# Fitting a helical minibinder to Cas2

A tyrosine sits among the hydrophobic side chains on the strands of our target, offering both a ring to pack against and a hydroxyl for hydrogen bonding. The target is the CRISPR-associated endonuclease Cas2 from Succinimonas amylolytica. All structures and binding outcomes here are computed, not measured.

Target sequence: MNQYVPKNDNNCVYALVIYDIQSDKLRDKFAKMMEGFGYRVQFSAFEVFLPARKFNDLLKQIPKNMDLNRDSVRVYVLRADGKFIFFGQNVRIEKDSLIIL

Starting binder, 77 residues: SETIVEVRIRLVKELIKENPNKEEVERLLNKLIRLMREEGKDVEKIERFREKVYEYLETGDSDKFHDMMVEYIKIMQ

Here is the predicted structure of the unmutated complex.
């Protein structure tokens, strides 16, 4: 996973993390990990507003707290340069919408 | 004096709610379009985004939410 680097001078990244994790135990553990970075909204989703270094820490933690063969996590960066980042399976990648970091 | 960025974020925050307020969504979409026109930006991206917003609101489907966020990202480009 490459490090995310914002394009503007804003020190913080605002993003939504939306997850579909199959195991109840792993889903609870994922949510507890996310509570260290942001706060829960709706639809198995967290909102984060983090300095770039902490956001990169989150990106490193996500694949460690999911089953990459069965789960999916989508990260939508809303404020900086407008990207999204996928982890896991069952992700549909449209040719004009994906930016791989 | 709300910026395009602030309006965009407020719009997504409303859309992610379990039961989005459709009047507030419409108000924020209209404001976003107005602000982007005032900056001389291409409104075709916004109209495509608006189409996906309505498709998401009609269905509540997570795949439609993703399609909407794809168009959101294109606006930021």
């Amino acid at each position: 996973m490459n490090q995310y680097v914002p394009k503007n001078d804003n020190n913080c990244v605002y993003a939504l993390v939306i997850y579909d994790i199959q195991s109840d135990k792993l889903r609870d553990k994922f949510a507890k990990m996310m509570e260290g970075f942001g706060y829960r909204v709706q639809f198995s989703a967290f909102e984060v507003f983090l300095p770039a270094r902490k956001f990169n820490d989150l990106l490193k933690q996500i694949p460690k707290n999911m089953d990459l063969n069965r789960d999916s996590v989508r990260v939508y960066v809303l404020r900086a340069d407008g990207k999204f980042i996928f982890f896991g399976q069952n992700v549909r990648i449209e040719k004009d919408s994906l930016i791989i970091l | 004096s709300e910026t395009i960025v602030e309006v965009r974020i407020r719009l997504v925050k409303e859309l992610i709610k379990e039961n989005p307020n459709k009047e507030e969504v419409e108000r924020l979409l209209n404001k976003l379009i107005r602000l982007m026109r005032e900056e001389g930006k291409d409104v075709e991206k916004i109209e495509r985004f608006r189409e996906k917003v309505y498709e998401y609101l009609e269905t509540g489907d997570s795949d439609k939410f993703h399609d909407m966020m794809v168009e959101y990202i294109k606006i930021m480009q």

Each mutant is made from, and compared with, the best design so far, called the reference. Mutated residues, including those in headings, always belong to the binder.

## 1. Phe65 and Ile73

Problem: In helix 4, Phe65 rests on target Ile18, and Ile73 on target Gly82, Lys83 and Phe84. Is predicted binding tighter or looser after Phe65 to Ile and Ile73 to Ala?

Solution: Much looser, with no reliable pose. Both side chains shrink, probably leaving gaps, though either could be responsible.

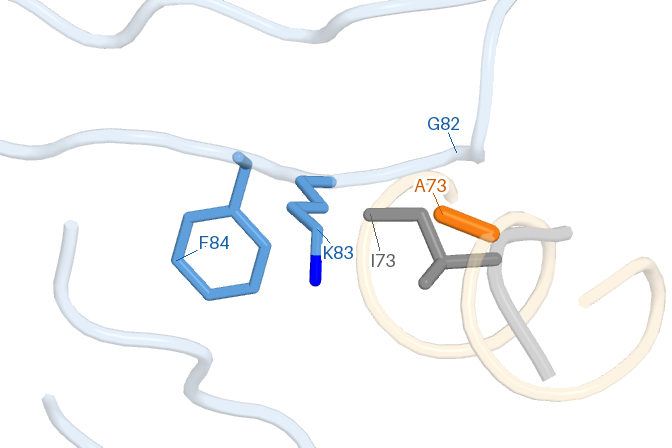
Ile73 to Ala beside target Gly82, Lys83 and Phe84, with the old side chain gray, the new one orange and target residues blue. The close-ups each come from a single predicted structure, whose polar contacts are dashed; the discussion ignores those that don't recur across predictions.

## 2. Val5 and Met69

Problem: Val5, in helix 1, grazes target Arg79; Met69, in helix 4, lies against target Tyr76. Would Val5 to Glu with Met69 to Trp make a stronger or weaker candidate?

Solution: Far weaker, it seems, as no convincing complex is predicted. Tryptophan's rigid rings may not fit where flexible methionine does.

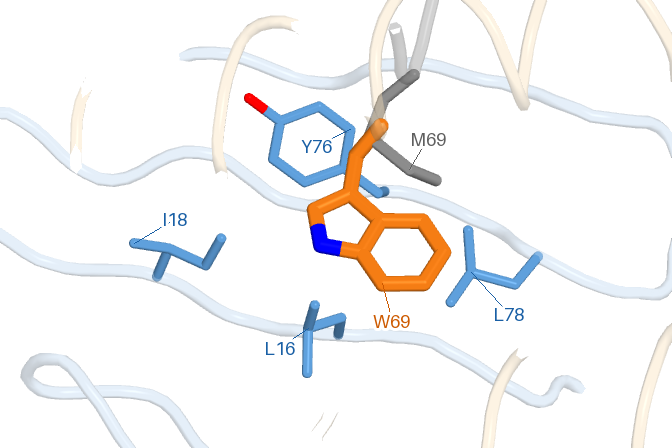
Met69 to Trp with target Leu16, Ile18, Tyr76 and Leu78.

## 3. Arg8 and His66

Problem: Arg8 hydrogen-bonds to the backbone of target Leu78. His66 contacts target Arg74, Tyr76 and Phe84, hydrogen-bonding to the tyrosine. Claim: Arg8 to Lys with His66 to Tyr leaves predicted binding about equal. True or false?

Solution: False; it is much worse, and the pose is uncertain. Shorter lysine may miss the backbone, or tyrosine may crowd histidine's niche.

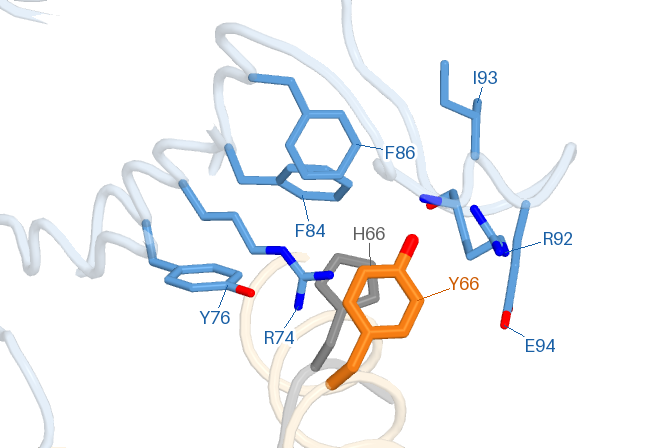
His66 to Tyr with target Arg74, Tyr76, Phe84 and Phe86.

## 4. Ile16 and Tyr72

Problem: Ile16, in helix 1, touches target Val41. Tyr72 leans on target Leu78 and hydrogen-bonds to its backbone. Is the mutant with Ile16 to Glu and Tyr72 to Ile expected to bind worse?

Solution: Yes, far worse, without a dependable placement. Glutamate brings charge to a greasy patch, and isoleucine lacks tyrosine's hydroxyl; either could be costly.

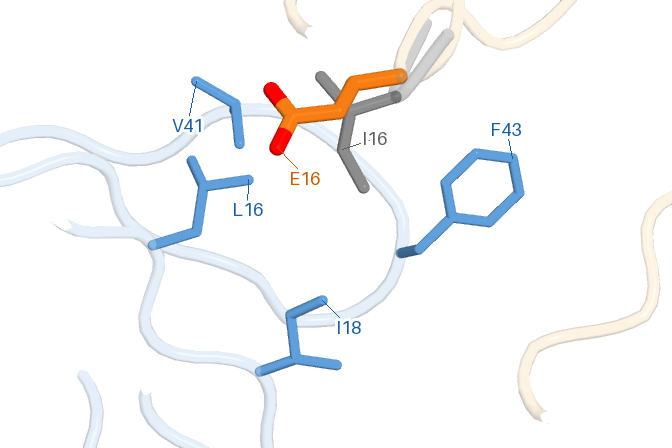
Ile16 to Glu with target Leu16, Ile18, Val41 and Phe43.

## 5. Ile16

Problem: Is Ile16 to Met, alone at the contact with target Val41, worth pursuing for binding?

Solution: No, predicted binding falls sharply and no clear pose emerges. Methionine is also hydrophobic, so isoleucine's compact, branched shape probably matters.

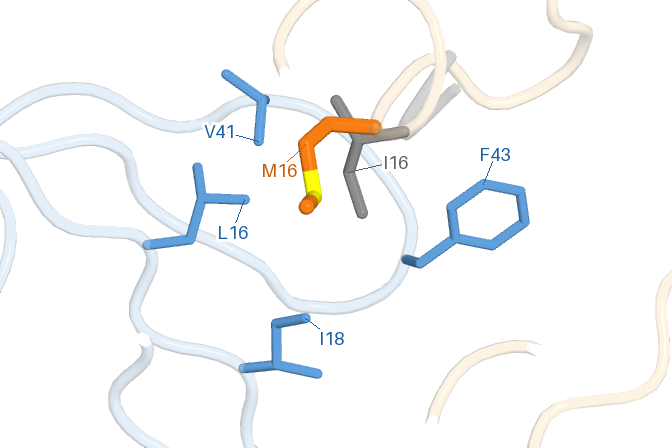
Ile16 to Met with target Leu16, Ile18, Val41 and Phe43.

## 6. Lys13

Problem: Lys13, in helix 1, forms a salt bridge with target Glu47. Is predicted binding tighter or looser after Lys13 to Arg?

Solution: Tighter, and this mutant becomes the reference. Arginine keeps the bridge, touches target Gln3 and hydrogen-bonds to its backbone, although binder Ile9 loses target Arg79. The broad guanidinium group probably helps by offering more hydrogen-bond donors than lysine's amine.

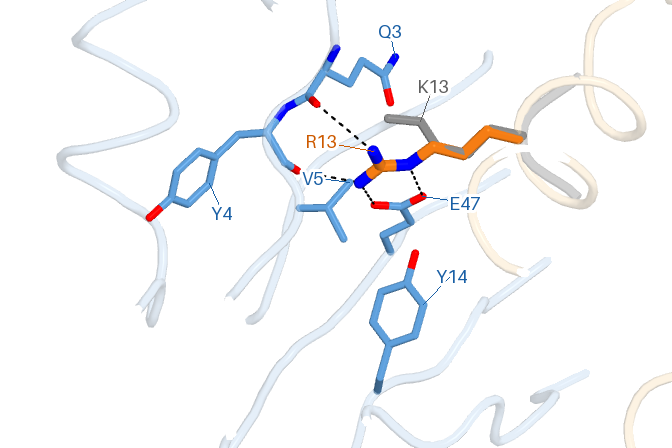
Lys13 to Arg with target Gln3, Tyr14 and Glu47.

## 7. Val5 and Lys52

Problem: Neither Val5 nor Lys52, in helix 3, has a steady target contact in the reference. Would Val5 to Glu with Lys52 to Arg make a stronger or weaker candidate?

Solution: Stronger, the prediction suggests, and both mutations carry forward. Glu5 lies against target Arg79 in a salt bridge, while binder Met76 trades that arginine for target Asp81. Arg52 stays clear of the target, so the charge pair is the likelier cause, though untested alone. This also casts suspicion on Trp69 in mutant 2.

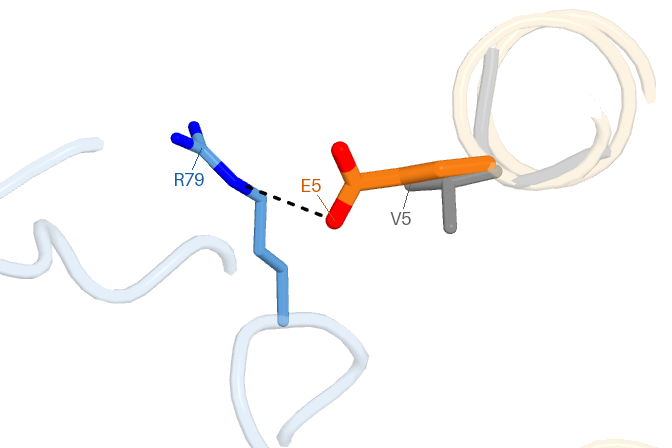
Val5 to Glu beside target Arg79.

## 8. His66 and Ile73

Problem: His66 now hydrogen-bonds to target Tyr76 and Asp96 and nestles against target Phe84 and Ile93. Ile73 still covers target Gly82 through Phe84. Claim: His66 to Phe with Ile73 to Tyr leaves predicted binding about equal. True or false?

Solution: False; it is far worse, with no trustworthy pose. Phenylalanine cannot make histidine's hydrogen bonds, and a rigid ring may fit poorly at position 73.

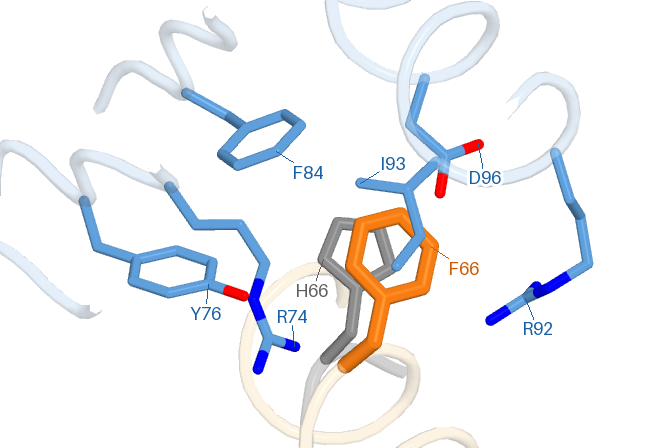
His66 to Phe with target Tyr76, Phe84, Ile93 and Asp96.

## 9. Glu5 and Ile9

Problem: Glu5 pairs with target Arg79, and Ile9, a helical turn along, rests on target Tyr14. Is the mutant with Glu5 to Ala and Ile9 to Val expected to bind worse?

Solution: Yes, worse. Val9 keeps target Tyr14 and adds target Pro6, but Ala5 holds nothing steadily, and binder Met76 leaves target Leu78, Asp81 and Gly82. Losing the salt bridge plausibly loosens this edge, though valine may contribute.

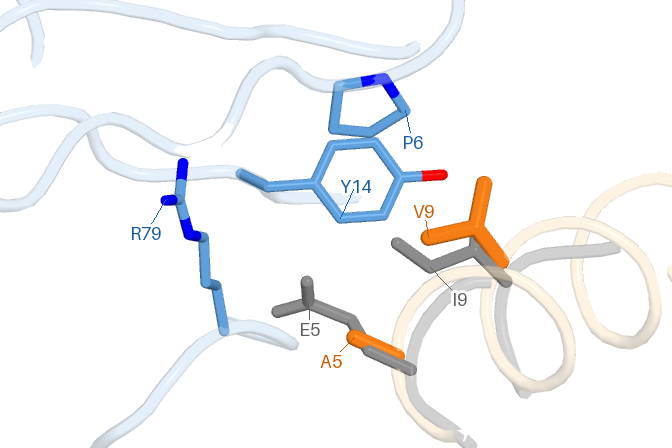
Ile9 to Val and Glu5 to Ala with target Pro6, Tyr14 and Arg79.

## 10. Ile16

Problem: Ile16 now sits against target Leu16 and Val41, its backbone hydrogen-bonded to target Gln42. Is Ile16 to Arg worth pursuing for binding?

Solution: No, it is predicted to bind much worse and finds no settled position. A long, charged side chain probably suits this snug hydrophobic patch poorly.

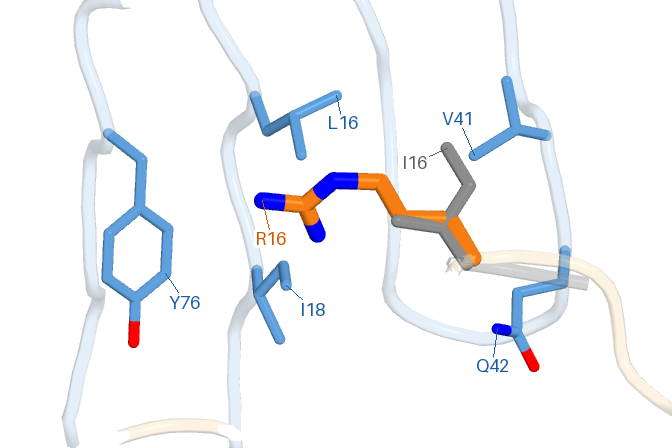
Ile16 to Arg with target Leu16, Ile18, Val41 and Gln42.

## 11. Ile9 and Phe65

Problem: Ile9 meets target Tyr14, and Phe65 meets target Ile18. Is predicted binding tighter or looser after Ile9 to Tyr and Phe65 to Ile?

Solution: Far looser, and the docking is unresolved. Ile65 also appears in mutant 1, hinting that the ring matters there, but Tyr9 could simply be too bulky.

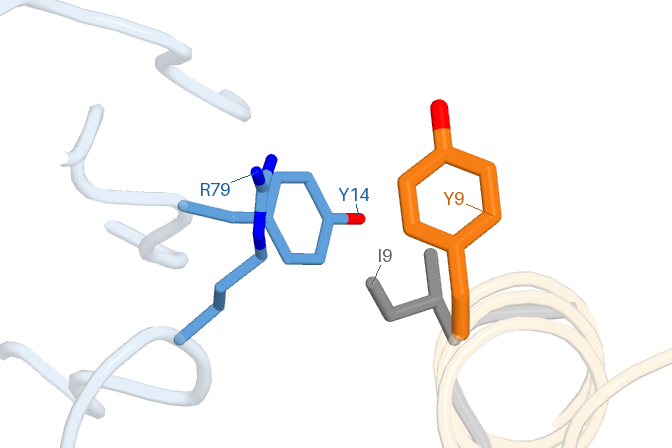
Ile9 to Tyr with target Tyr14 and Arg79.

## 12. His66

Problem: His66 reaches from helix 4 to target Tyr76, Phe84, Ile93 and Asp96. Would His66 to Pro make a stronger or weaker candidate?

Solution: Much weaker, it seems, with no credible complex predicted. Proline removes the polar ring and lacks the backbone NH a helix needs, so both contacts and helix may suffer.

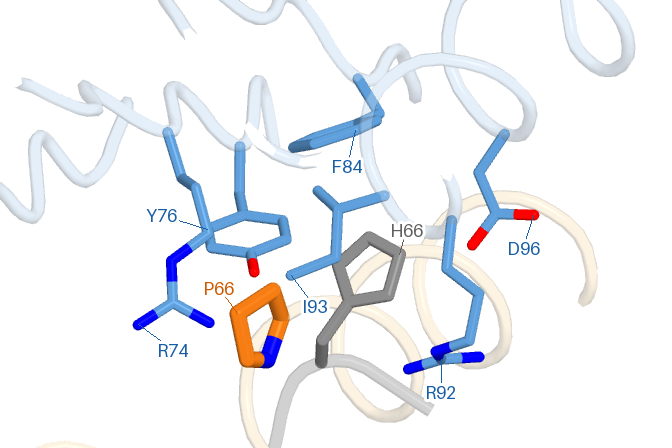
His66 to Pro with target Tyr76, Phe84, Ile93 and Asp96.

## 13. Ile16 and Glu18

Problem: Ile16 contacts target Leu16 and Val41, while Glu18, in the following loop, just brushes target Gln42. Claim: Ile16 to His with Glu18 to His leaves predicted binding about equal. True or false?

Solution: False; it drops steeply, leaving the pose in doubt. Given the earlier mutants, a flat, polar ring at position 16 is the likelier cause.

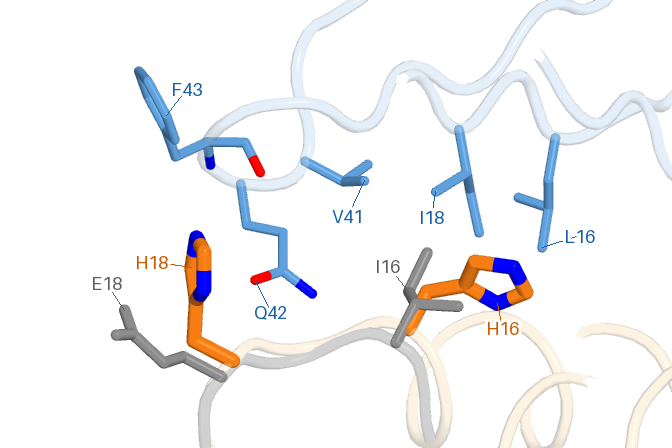
Ile16 to His and Glu18 to His with target Leu16, Val41, Gln42 and Phe43.

## 14. Ile9 and Arg13

Problem: Ile9 lies on target Tyr14, and Arg13 bridges to target Glu47. Is the mutant with Ile9 to Val and Arg13 to Leu expected to bind worse?

Solution: Yes, far worse, with no firm placement. Mutant 9 keeps a pose with Val9, which points toward leucine's inability to partner the target's glutamate.

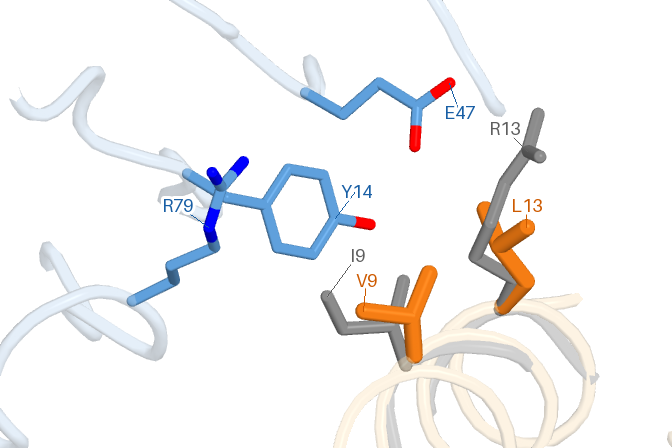
Arg13 to Leu and Ile9 to Val with target Tyr14, Glu47 and Arg79.

## 15. Ser62 and Ile73

Problem: In helix 4, the backbone of Ser62 hydrogen-bonds to target Arg74, and Ile73 covers target Gly82, Lys83 and Phe84. Is Ser62 to Leu with Ile73 to Arg worth pursuing for binding?

Solution: Yes, it is predicted to bind better and becomes the reference. Leu62 keeps the backbone bond and reaches target Ile18; Arg73 retains target Gly82 and Phe84.

The pose shifts. Binder Ile9 gains target Val5 and Arg79, and Arg13 hydrogen-bonds to target Tyr14. Binder Val12 and Met69 leave target Leu78, while binder Asp67 escapes the like charge of target Asp96. Added hydrophobic packing and reduced repulsion may both help, but neither mutation can be credited alone.

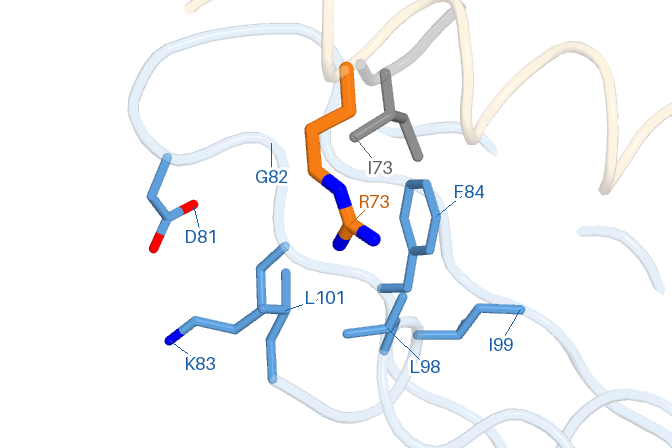
Ile73 to Arg with target Asp81, Gly82, Lys83 and Phe84.

## 16. Arg10 and Glu18

Problem: Arg10, in helix 1, rests on target Val5, and Glu18 skims target Gln42 and Phe43. Is predicted binding tighter or looser after Arg10 to Leu and Glu18 to Leu?

Solution: Much looser, with no reliable arrangement. These modest contacts do not explain so large a loss.

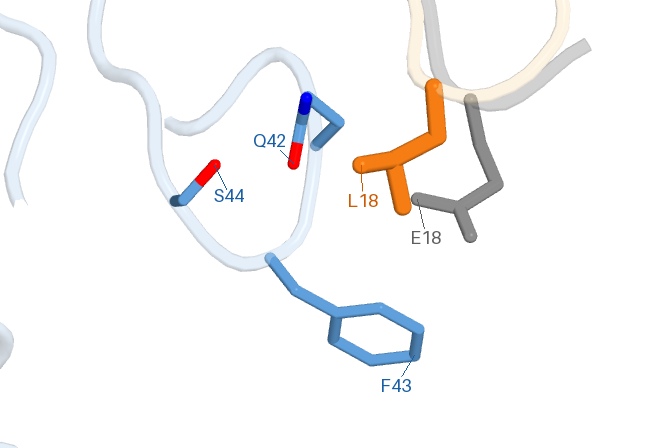
Glu18 to Leu with target Gln42, Phe43 and Ser44.

## 17. Arg13 and Ile16

Problem: Arg13 engages target Tyr14 and Glu47; Ile16 fits among target Leu16, Ile18, Val41 and Ala45. Would Arg13 to Gln with Ile16 to Leu make a stronger or weaker candidate?

Solution: Far weaker, it seems, as no convincing pose is predicted. Glutamine cannot form the salt bridge, and leucine branches differently from isoleucine; either might be enough.

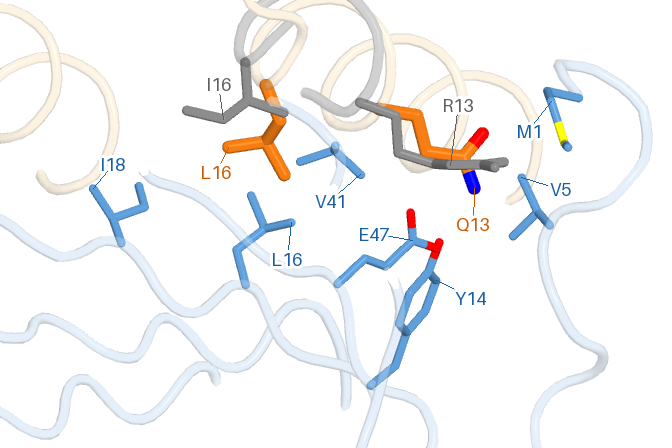
Ile16 to Leu and Arg13 to Gln with target Tyr14, Leu16, Ile18, Val41 and Glu47.

## What this target wants

The best design is mutant 15, carrying Val5 to Glu, Lys13 to Arg, Lys52 to Arg, Ser62 to Leu and Ile73 to Arg. It is predicted to bind far better than the start, through a confidently modelled interface.

Final sequence: SETIEEVRIRLVRELIKENPNKEEVERLLNKLIRLMREEGKDVEKIERFRERVYEYLETGDLDKFHDMMVEYRKIMQ

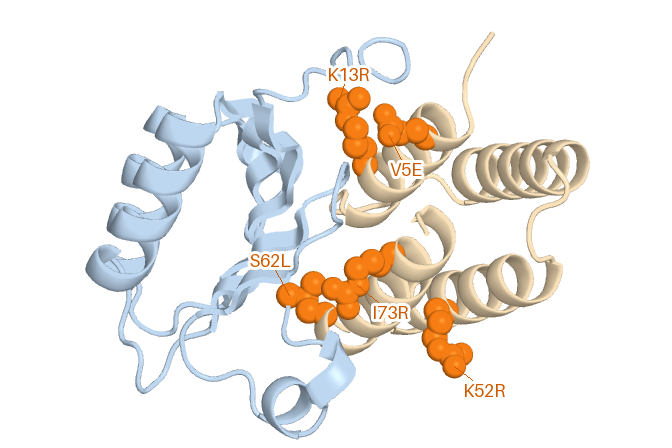
The final complex, target pale blue and binder pale orange, with side chains that differ from the start as orange spheres.

On binder helix 1, the predictions favor glutamate at 5 facing target Arg79, arginine at 13 facing target Glu47, and isoleucine at 9 and 16. At 16, shape appears to matter as well as hydrophobicity.

On binder helix 4, they favor Leu62 and Phe65 over target Ile18, the polar ring of His66 and flexible Met69 against target Tyr76, and Tyr72 at target Leu78. Binder Arg73 and Met76 cover target Gly82, while binder Asp63 and Asp67 pair with target Arg74 and Arg92, respectively. Much of this rests on paired mutations or modelled contacts alone.

The predictions argue against replacing binder Ile16 or putting proline at 66 and, less conclusively, against neutralizing position 13, dropping the ring at 65, or placing bulkier aromatics at 9, 66, 69 or 73.